Engineer: The target is a bacterial BolA family transcriptional regulator: MDGKYIKDKLENIIPKTTAKVTGDGTHFEATIVSVAFEGKSTLERHKMVYSALQEEMVEDIHALSLKTFSPEEFNKE

The starting nanobody, numbered sequentially, is: QLQLQESGPGLVKPSETLSLTCTVSGGPINNPLYIWGWIRQPPGKGLEWIGDIDHIERTNYNPSLENRVTISVDTSKNQFSLKLSSVTAADTAVYYCARRSFDLEELKITRVRGQGTLVTVSS

Co-folded model of the target and the binder:
């Protein structure tokens, strides 16, 4: 399991999403920018990410650190 | 400290229902930051997600199993359960209960898994 696989899956499952994913094969960090996060709490956003990665979270991902942004939030960086 | 303990019969006859309980100690089960799940590993094969249940009893099941699976929670006993109906030898596996946690301070999704219990389906 590498970060590119996780990036591609997030971008395919969650519409209008851009992800950058790094990790060591079992512990990953993801920065995710998505229109789908607009108006969502941090918990709701993390649940959307978990939903997109259910099989990987069972099999390979031991921990996933998340930075989630709407496009507007990300542009104010 | 959180502990997850699987319990149930280790031997189940074909066509019957496999029934397991996970007892949770070290924290309440009805927490909105937790999802409680079941996974299994057949001999010589990889881990397979069975399904999960959240604090408001909303379930998600693996589509390959969903017509035979029921996951439920009993908050008064701090337990959650798996029932898998109409079992065959293909359902022989080590069954694990697990917690997924949404850590909003560390901004992480993490997991904790029980020790597992072998269930054999045999005549």
């Amino acid at each position: 399991m590498d970060g590119k696989y996780i990036k591609d899956k997030l971008e395919n499952i969650i519409p209008k999403t851009t992800a950058k994913v790094t990790g060591d094969g079992t512990h990953f960090e993801a920065t995710i920018v998505s229109v789908a996060f607009e108006g969502k709490s941090t918990l709701e956003r993390h649940k959307m990410v978990y939903s997109a990665l259910q099989e990987e979270m069972v099999e390979d991902i031991h921990a996933l650190s998340l930075k989630t942004f709407s496009p507007e939030e990300f542009n104010k960086e | 400290q959180l502990q997850l303990q699987e319990s149930g019969p280790g031997l189940v006859k074909p066509s019957e229902t496999l029934s397991l309980t996970c007892t949770v100690s070290g924290g309440p089960i009805n927490n909105p930051l937790y999802i409680w799940g079941w996974i299994r590993q057949p001999p010589g094969k990889g881990l397979e997600w069975i399904g999960d249940i959240d604090h408001i009893e909303r379930t998600n099941y693996n589509p390959s199993l969903e017509n035979r699976v029921t996951i439920s929670v009993d908050t008064s006993k701090n337990q959650f359960s798996l029932k898998l109906s109409s079992v065959t030898a293909a359902d022989t596996a080590v069954y694990y209960c697990a917690r997924r946690s949404f850590d909003l301070e560390e901004l992480k999704i993490t997991r904790v898994r029980g020790q597992g219990t072998l269930v054999t389906v045999s005549s």

Analyst: Every structure and binding outcome here is computed, not measured.

Engineer: Binder F102, in CDR3, rests against target L43, H46, K47 and Y50. Is F102H predicted to be affinity-enhancing, affinity-reducing or affinity-neutral?

Analyst: Strongly affinity-reducing, with no reliable binding pose predicted. Histidine is smaller and more polar, so it probably covers this helix face poorly.

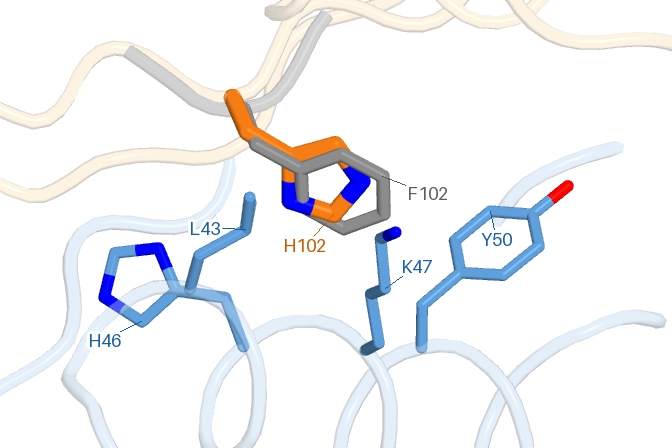
F102H, with the old side chain gray, the new one orange, and target L43, H46, K47 and Y50 blue. Here and below, any dashes link polar atoms that lie close in one sampled model; the description keeps to bonds found in a majority of the models.

Engineer: Binder R100 touches target Y50 and M57 and hydrogen-bonds to M57's backbone. Does predicted binding rise after R100L+F102D?

Analyst: No, it falls steeply, leaving no dependable pose. Burying a charge in place of the phenyl ring is probably costly, though neither mutation is isolated.

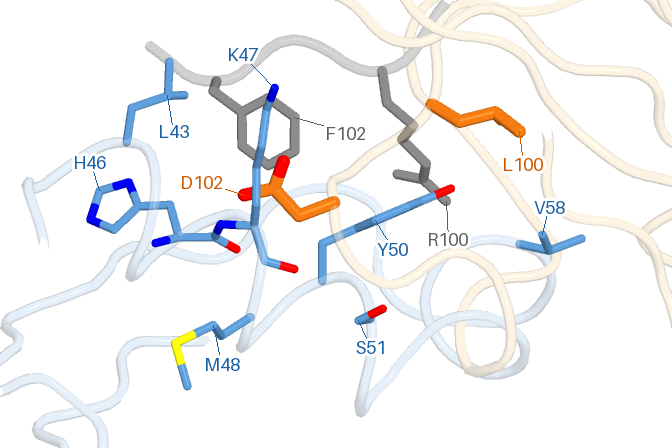
R100L+F102D overlaid on the earlier pose, near target L43, H46, K47 and Y50.

Engineer: Binder N60 grazes target Q54, and binder L104 contacts target T42 and L43. What does N60S+L104M do to binding?

Analyst: It strengthens predicted binding, giving the best design so far. S60 hydrogen-bonds to target Q54, and the longer M104 also reaches target H46. Elsewhere, binder R58 no longer sits close to the like-charged target K47. Either mutation could be responsible.

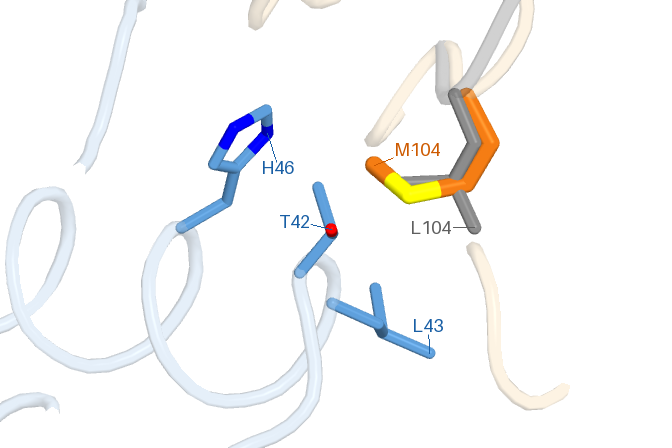
L104M beside target T42, L43 and H46.

Engineer: Gain, loss or no change from M104L, which replaces that methionine on target T42, L43 and H46 but keeps binder S60?

Analyst: A predicted loss, so M104 stays. Leucine touches only target L43, suggesting that methionine's flexible reach contributes in its own right.

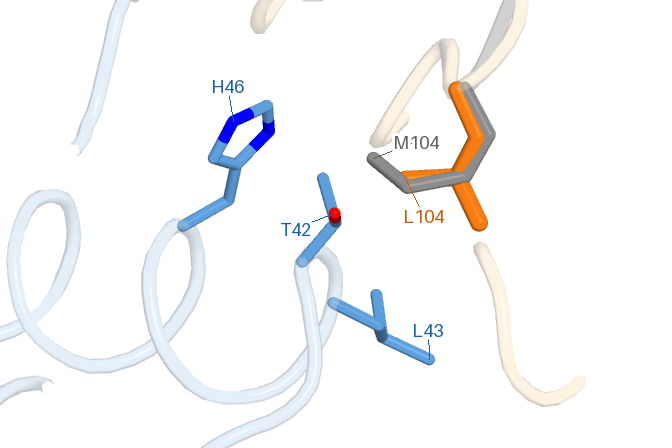
M104L beside target T42, L43 and H46.

Engineer: Binder P32's backbone hydrogen-bonds to target K47, and binder T110 brushes target H62 and A63. How would you categorise P32F+T110L?

Analyst: Strongly affinity-reducing in the prediction, with no trustworthy pose. Proline may hold CDR1 in shape, but T110L could also be at fault.

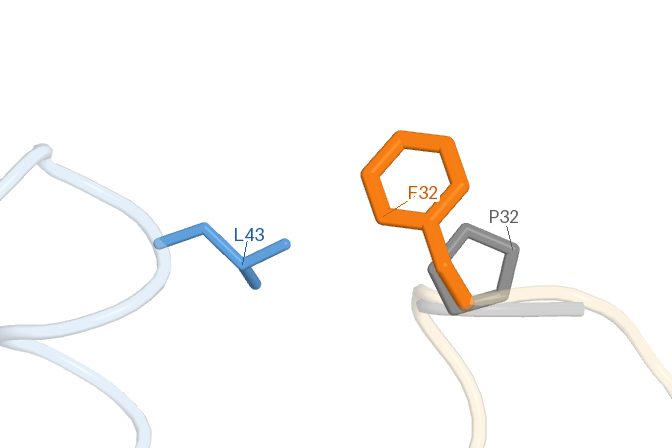
P32F overlaid on the earlier pose, near target L43.

Engineer: Binder I109 lies against target Y50, M57 and L66, pairing backbones with L64. Binder R111 hydrogen-bonds to target H62 and V58's backbone. Does binding rise after I109V+R111K?

Analyst: No, predicted binding falls sharply. Both bonds to the target backbone survive, but valine loses target Y50 and L66, and lysine loses H62. Valine may be too short to fill this hydrophobic site, although the effects aren't separated.

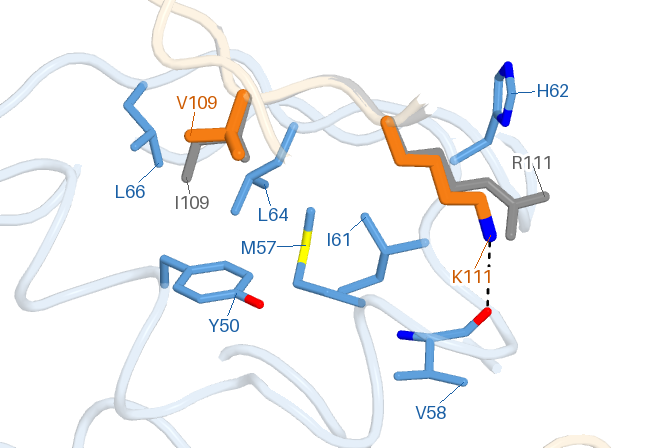
I109V+R111K among target Y50, M57, V58, H62, L64 and L66.

Engineer: Binder D52 touches and hydrogen-bonds to target Y50. Binder L107 contacts target H46 and pairs backbones with L66. What does D52F+L107N do?

Analyst: It greatly weakens predicted binding, and the pose becomes uncertain. Phenylalanine cannot supply aspartate's hydrogen bond, and asparagine offers less nonpolar surface than leucine. Either might matter.

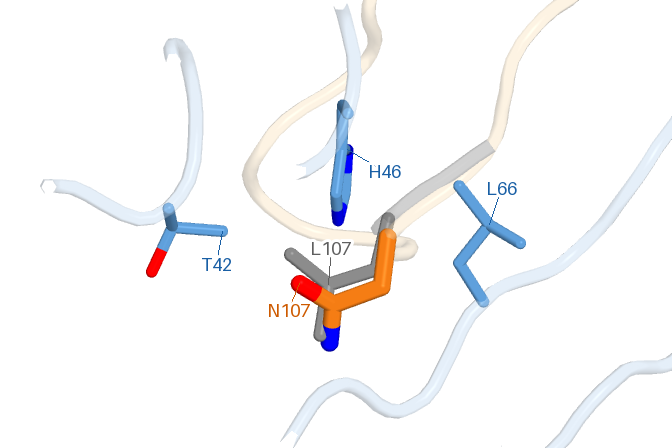
L107N beside target T42, H46 and L66.

Engineer: Binder F102 and I109 both touch target Y50, among other residues. Gain, loss or no change from F102Y+I109W?

Analyst: A large predicted loss, without a credible pose. Both side chains grow, so crowding at either site is plausible.

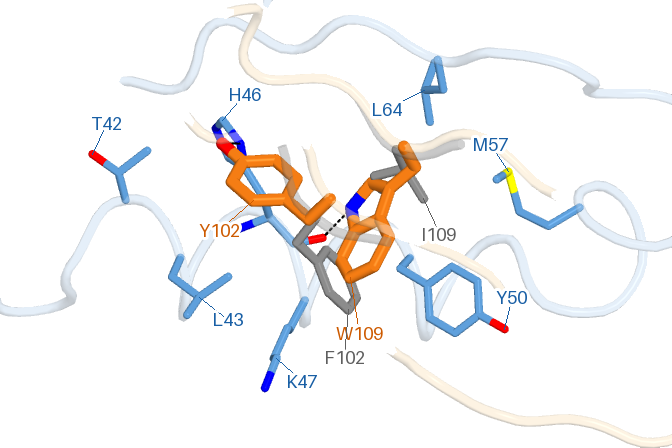
F102Y+I109W among target L43, H46, K47, Y50 and M57.

Engineer: Binder I29 has no consistent target contact, while binder R111 bonds to target V58 and H62. Which category fits I29V+R111A?

Analyst: Affinity-enhancing, as predicted, so both mutations carry forward. V29 still makes no steady contact, A111 only skims target H62, and binder R100 gains a hydrogen bond to target Y50. R111's bonds appear dispensable, but the contacts don't clearly explain the gain or assign it to one mutation.

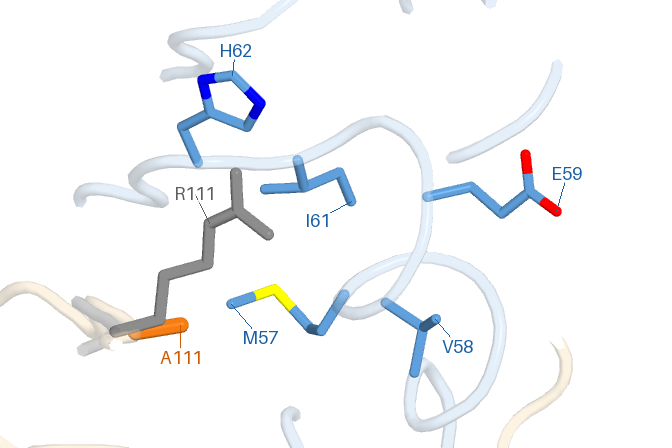
R111A beside target M57, V58, E59, I61 and H62.

Engineer: Binder I109 sits against target Y50, M57 and L66, with binder T110 just reaching target H62 and A63. Does binding rise after I109L+T110M?

Analyst: No, it is predicted to fall heavily, with no reliable placement. The site may need isoleucine's particular branching, or methionine may disturb the neighbouring backbone pairing.

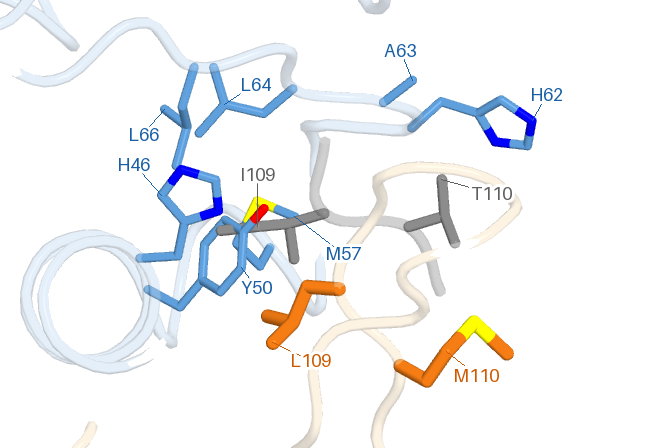
I109L+T110M among target Y50, M57, H62, A63, L64 and L66.

Engineer: Binder I35, in CDR1, leans on target Y50. What does I35L do to binding?

Analyst: Nothing notable; predicted binding holds steady, and I35 stays. Leucine keeps that contact, which apparently suffices, although hydrogen bonds from binder D52 and S60 to target Q54, and from binder R100 to target Y50, disappear.

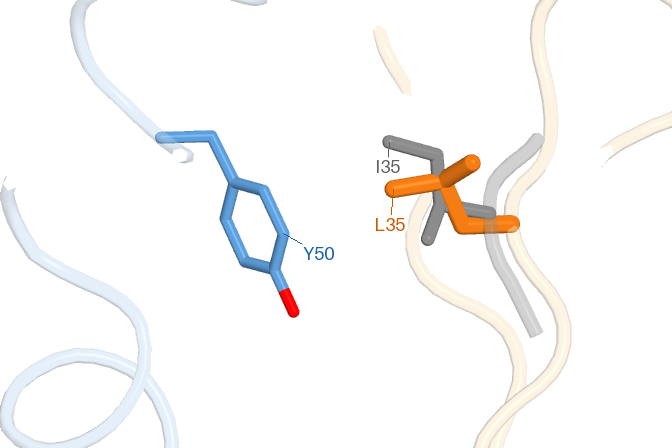
I35L beside target Y50.

Engineer: Binder D52 now hydrogen-bonds to both target Y50 and Q54. Gain, loss or no change from D52W?

Analyst: A large predicted loss. Tryptophan still touches target Y50 but makes neither bond, and binder P32 and S60 lose theirs too. A small polar residue probably suits this spot, consistent with the D52F candidate.

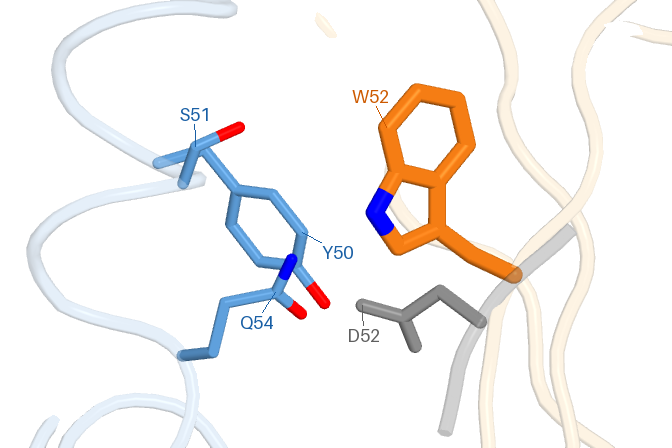
D52W beside target Y50, S51 and Q54.

Engineer: Binder R100 hydrogen-bonds to target Y50 and lies against Y50 and M57. How would you categorise R100I?

Analyst: Affinity-enhancing in the prediction, making it the best design so far. Isoleucine keeps only the contact with target Y50, so added contacts aren't the explanation. A compact hydrophobic residue may cost less to bury than arginine. That also points toward F102D as the trouble in R100L+F102D.

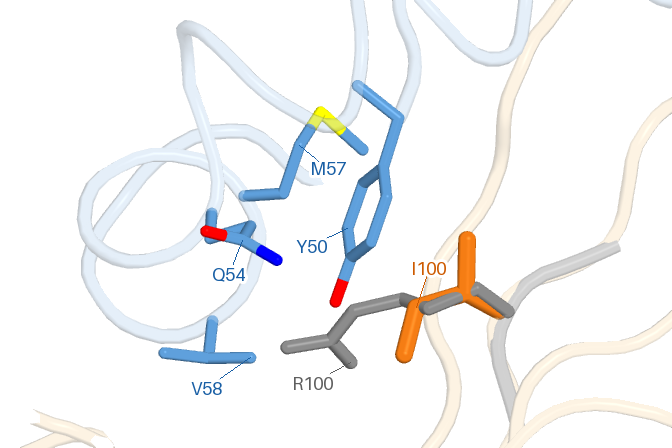
R100I beside target Y50, Q54, M57 and V58.

Engineer: Does binding rise after F102Q, replacing the binder's ring on target L43, H46, K47 and Y50?

Analyst: No, predicted binding drops sharply, and no convincing pose emerges. Flexible, polar glutamine presumably cannot replace a broad nonpolar face.

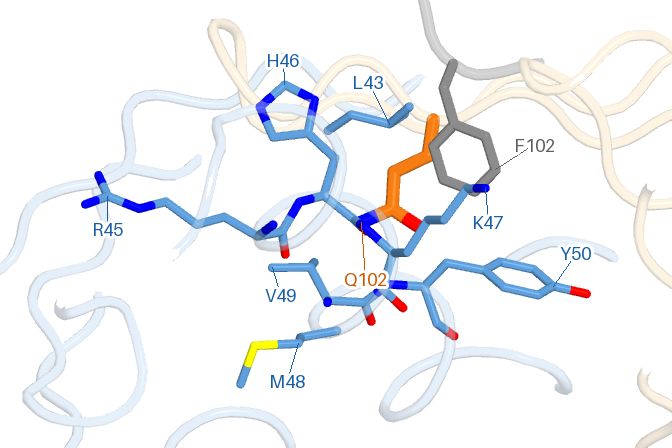
F102Q overlaid on the earlier pose, near target L43, H46, K47 and Y50.

Engineer: Binder L107 touches target H46, and binder I109 touches target Y50, M57 and L66. What does L107K+I109V do?

Analyst: It greatly weakens modelled binding, leaving the pose unresolved. Added charge or reduced hydrophobic bulk could loosen this stretch from the target strand. Both I109V candidates fare badly, but each carries another mutation.

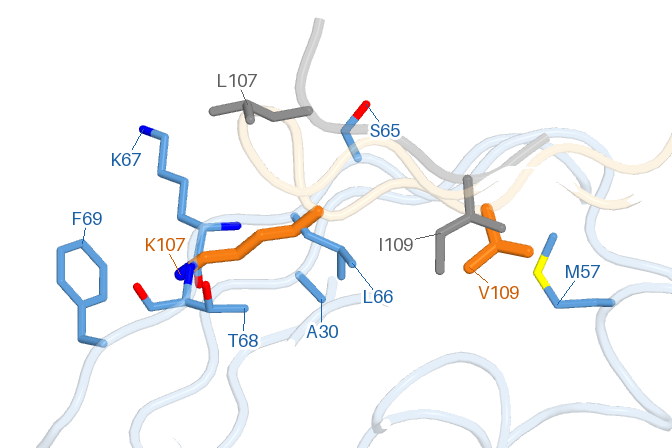
L107K+I109V overlaid on the earlier pose, near target M57, S65 and L66.

Engineer: Gain, loss or no change from F102W+I109T, at the two binder positions that share target Y50 and reach L43 and L66, respectively?

Analyst: A large predicted loss, with no settled pose. Tryptophan may be too bulky, threonine too small and polar, or both.

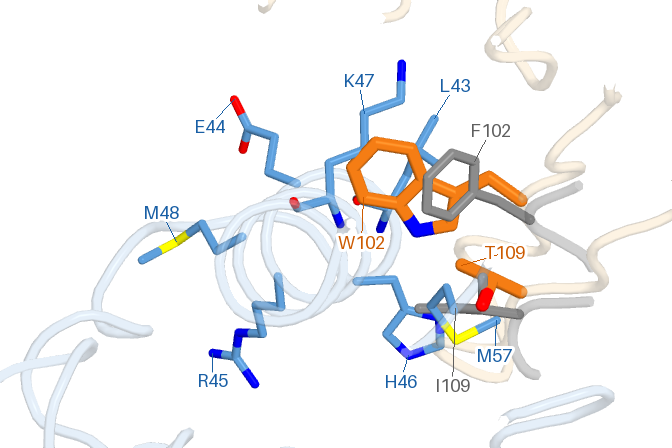
F102W+I109T overlaid on the earlier pose, near target L43, H46, K47 and M57.

Engineer: Binder I35 contacts target Y50, and binder S60 hydrogen-bonds to target Q54. Which category fits I35W+S60M?

Analyst: Strongly affinity-reducing by prediction, and the binder cannot be placed reliably. Tryptophan may overcrowd a site that tolerates leucine, while methionine removes serine's hydroxyl.

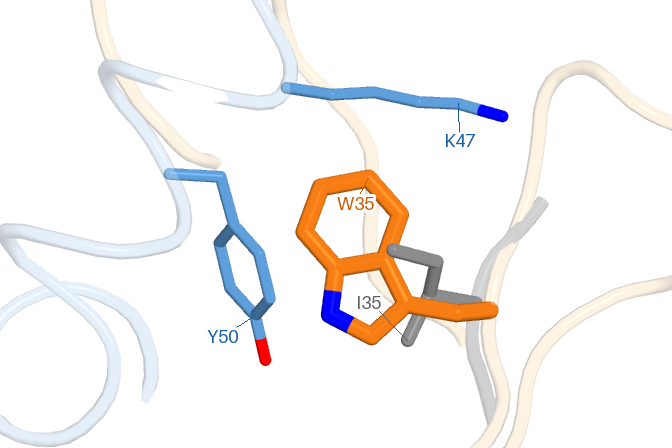
I35W overlaid on the earlier pose, near target K47 and Y50.

Engineer: Binder A111 now touches target M57 and pairs backbones with H62. Does binding rise after A111T?

Analyst: No, predicted binding stays about flat, so A111 remains. Threonine keeps those contacts and adds hydrogen bonds to the backbone of target M57 and I61, which perhaps only compensate for bonds to water.

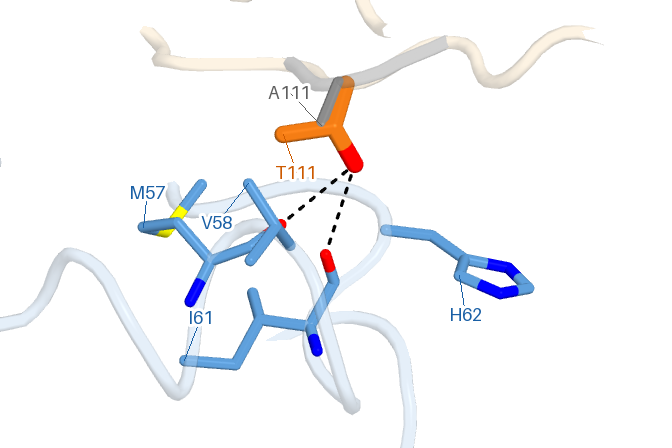
A111T beside target M57, V58, I61 and H62.

Engineer: Which design is best overall?

Analyst: The one carrying I29V+N60S+R100I+L104M+R111A. It is predicted to bind far better than the start, with a confidently modelled interface: QLQLQESGPGLVKPSETLSLTCTVSGGPVNNPLYIWGWIRQPPGKGLEWIGDIDHIERTSYNPSLENRVTISVDTSKNQFSLKLSSVTAADTAVYYCARISFDMEELKITAVRGQGTLVTVSS

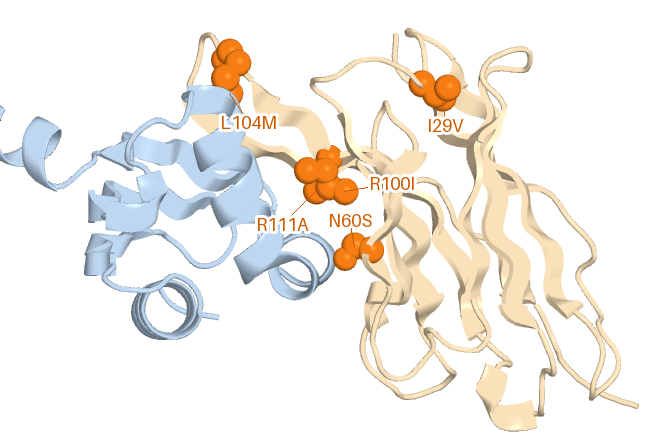
The final complex, with the target pale blue, the binder pale orange and side chains that differ from the start as orange spheres.

Engineer: What does this target want from a binder?

Analyst: The predictions favor nonpolar cover over the target helix from T42 to Y50. On the binder, that means phenylalanine at 102, methionine over leucine at 104, isoleucine over arginine at 100, and isoleucine or leucine at 35. Small polar residues, binder D52 and S60, supply hydrogen bonds around target Y50 and Q54.

They also favor keeping binder L107 and I109, whose backbones pair with target L66 and L64, though the evidence for those side chains comes from paired mutations. Alanine or threonine suffices at binder position 111.

The predictions argue against polar replacements for binder F102 and large aromatics at 52. Less conclusively, they discourage enlarging 102 or 35, reshaping 109, making 107 polar or replacing P32.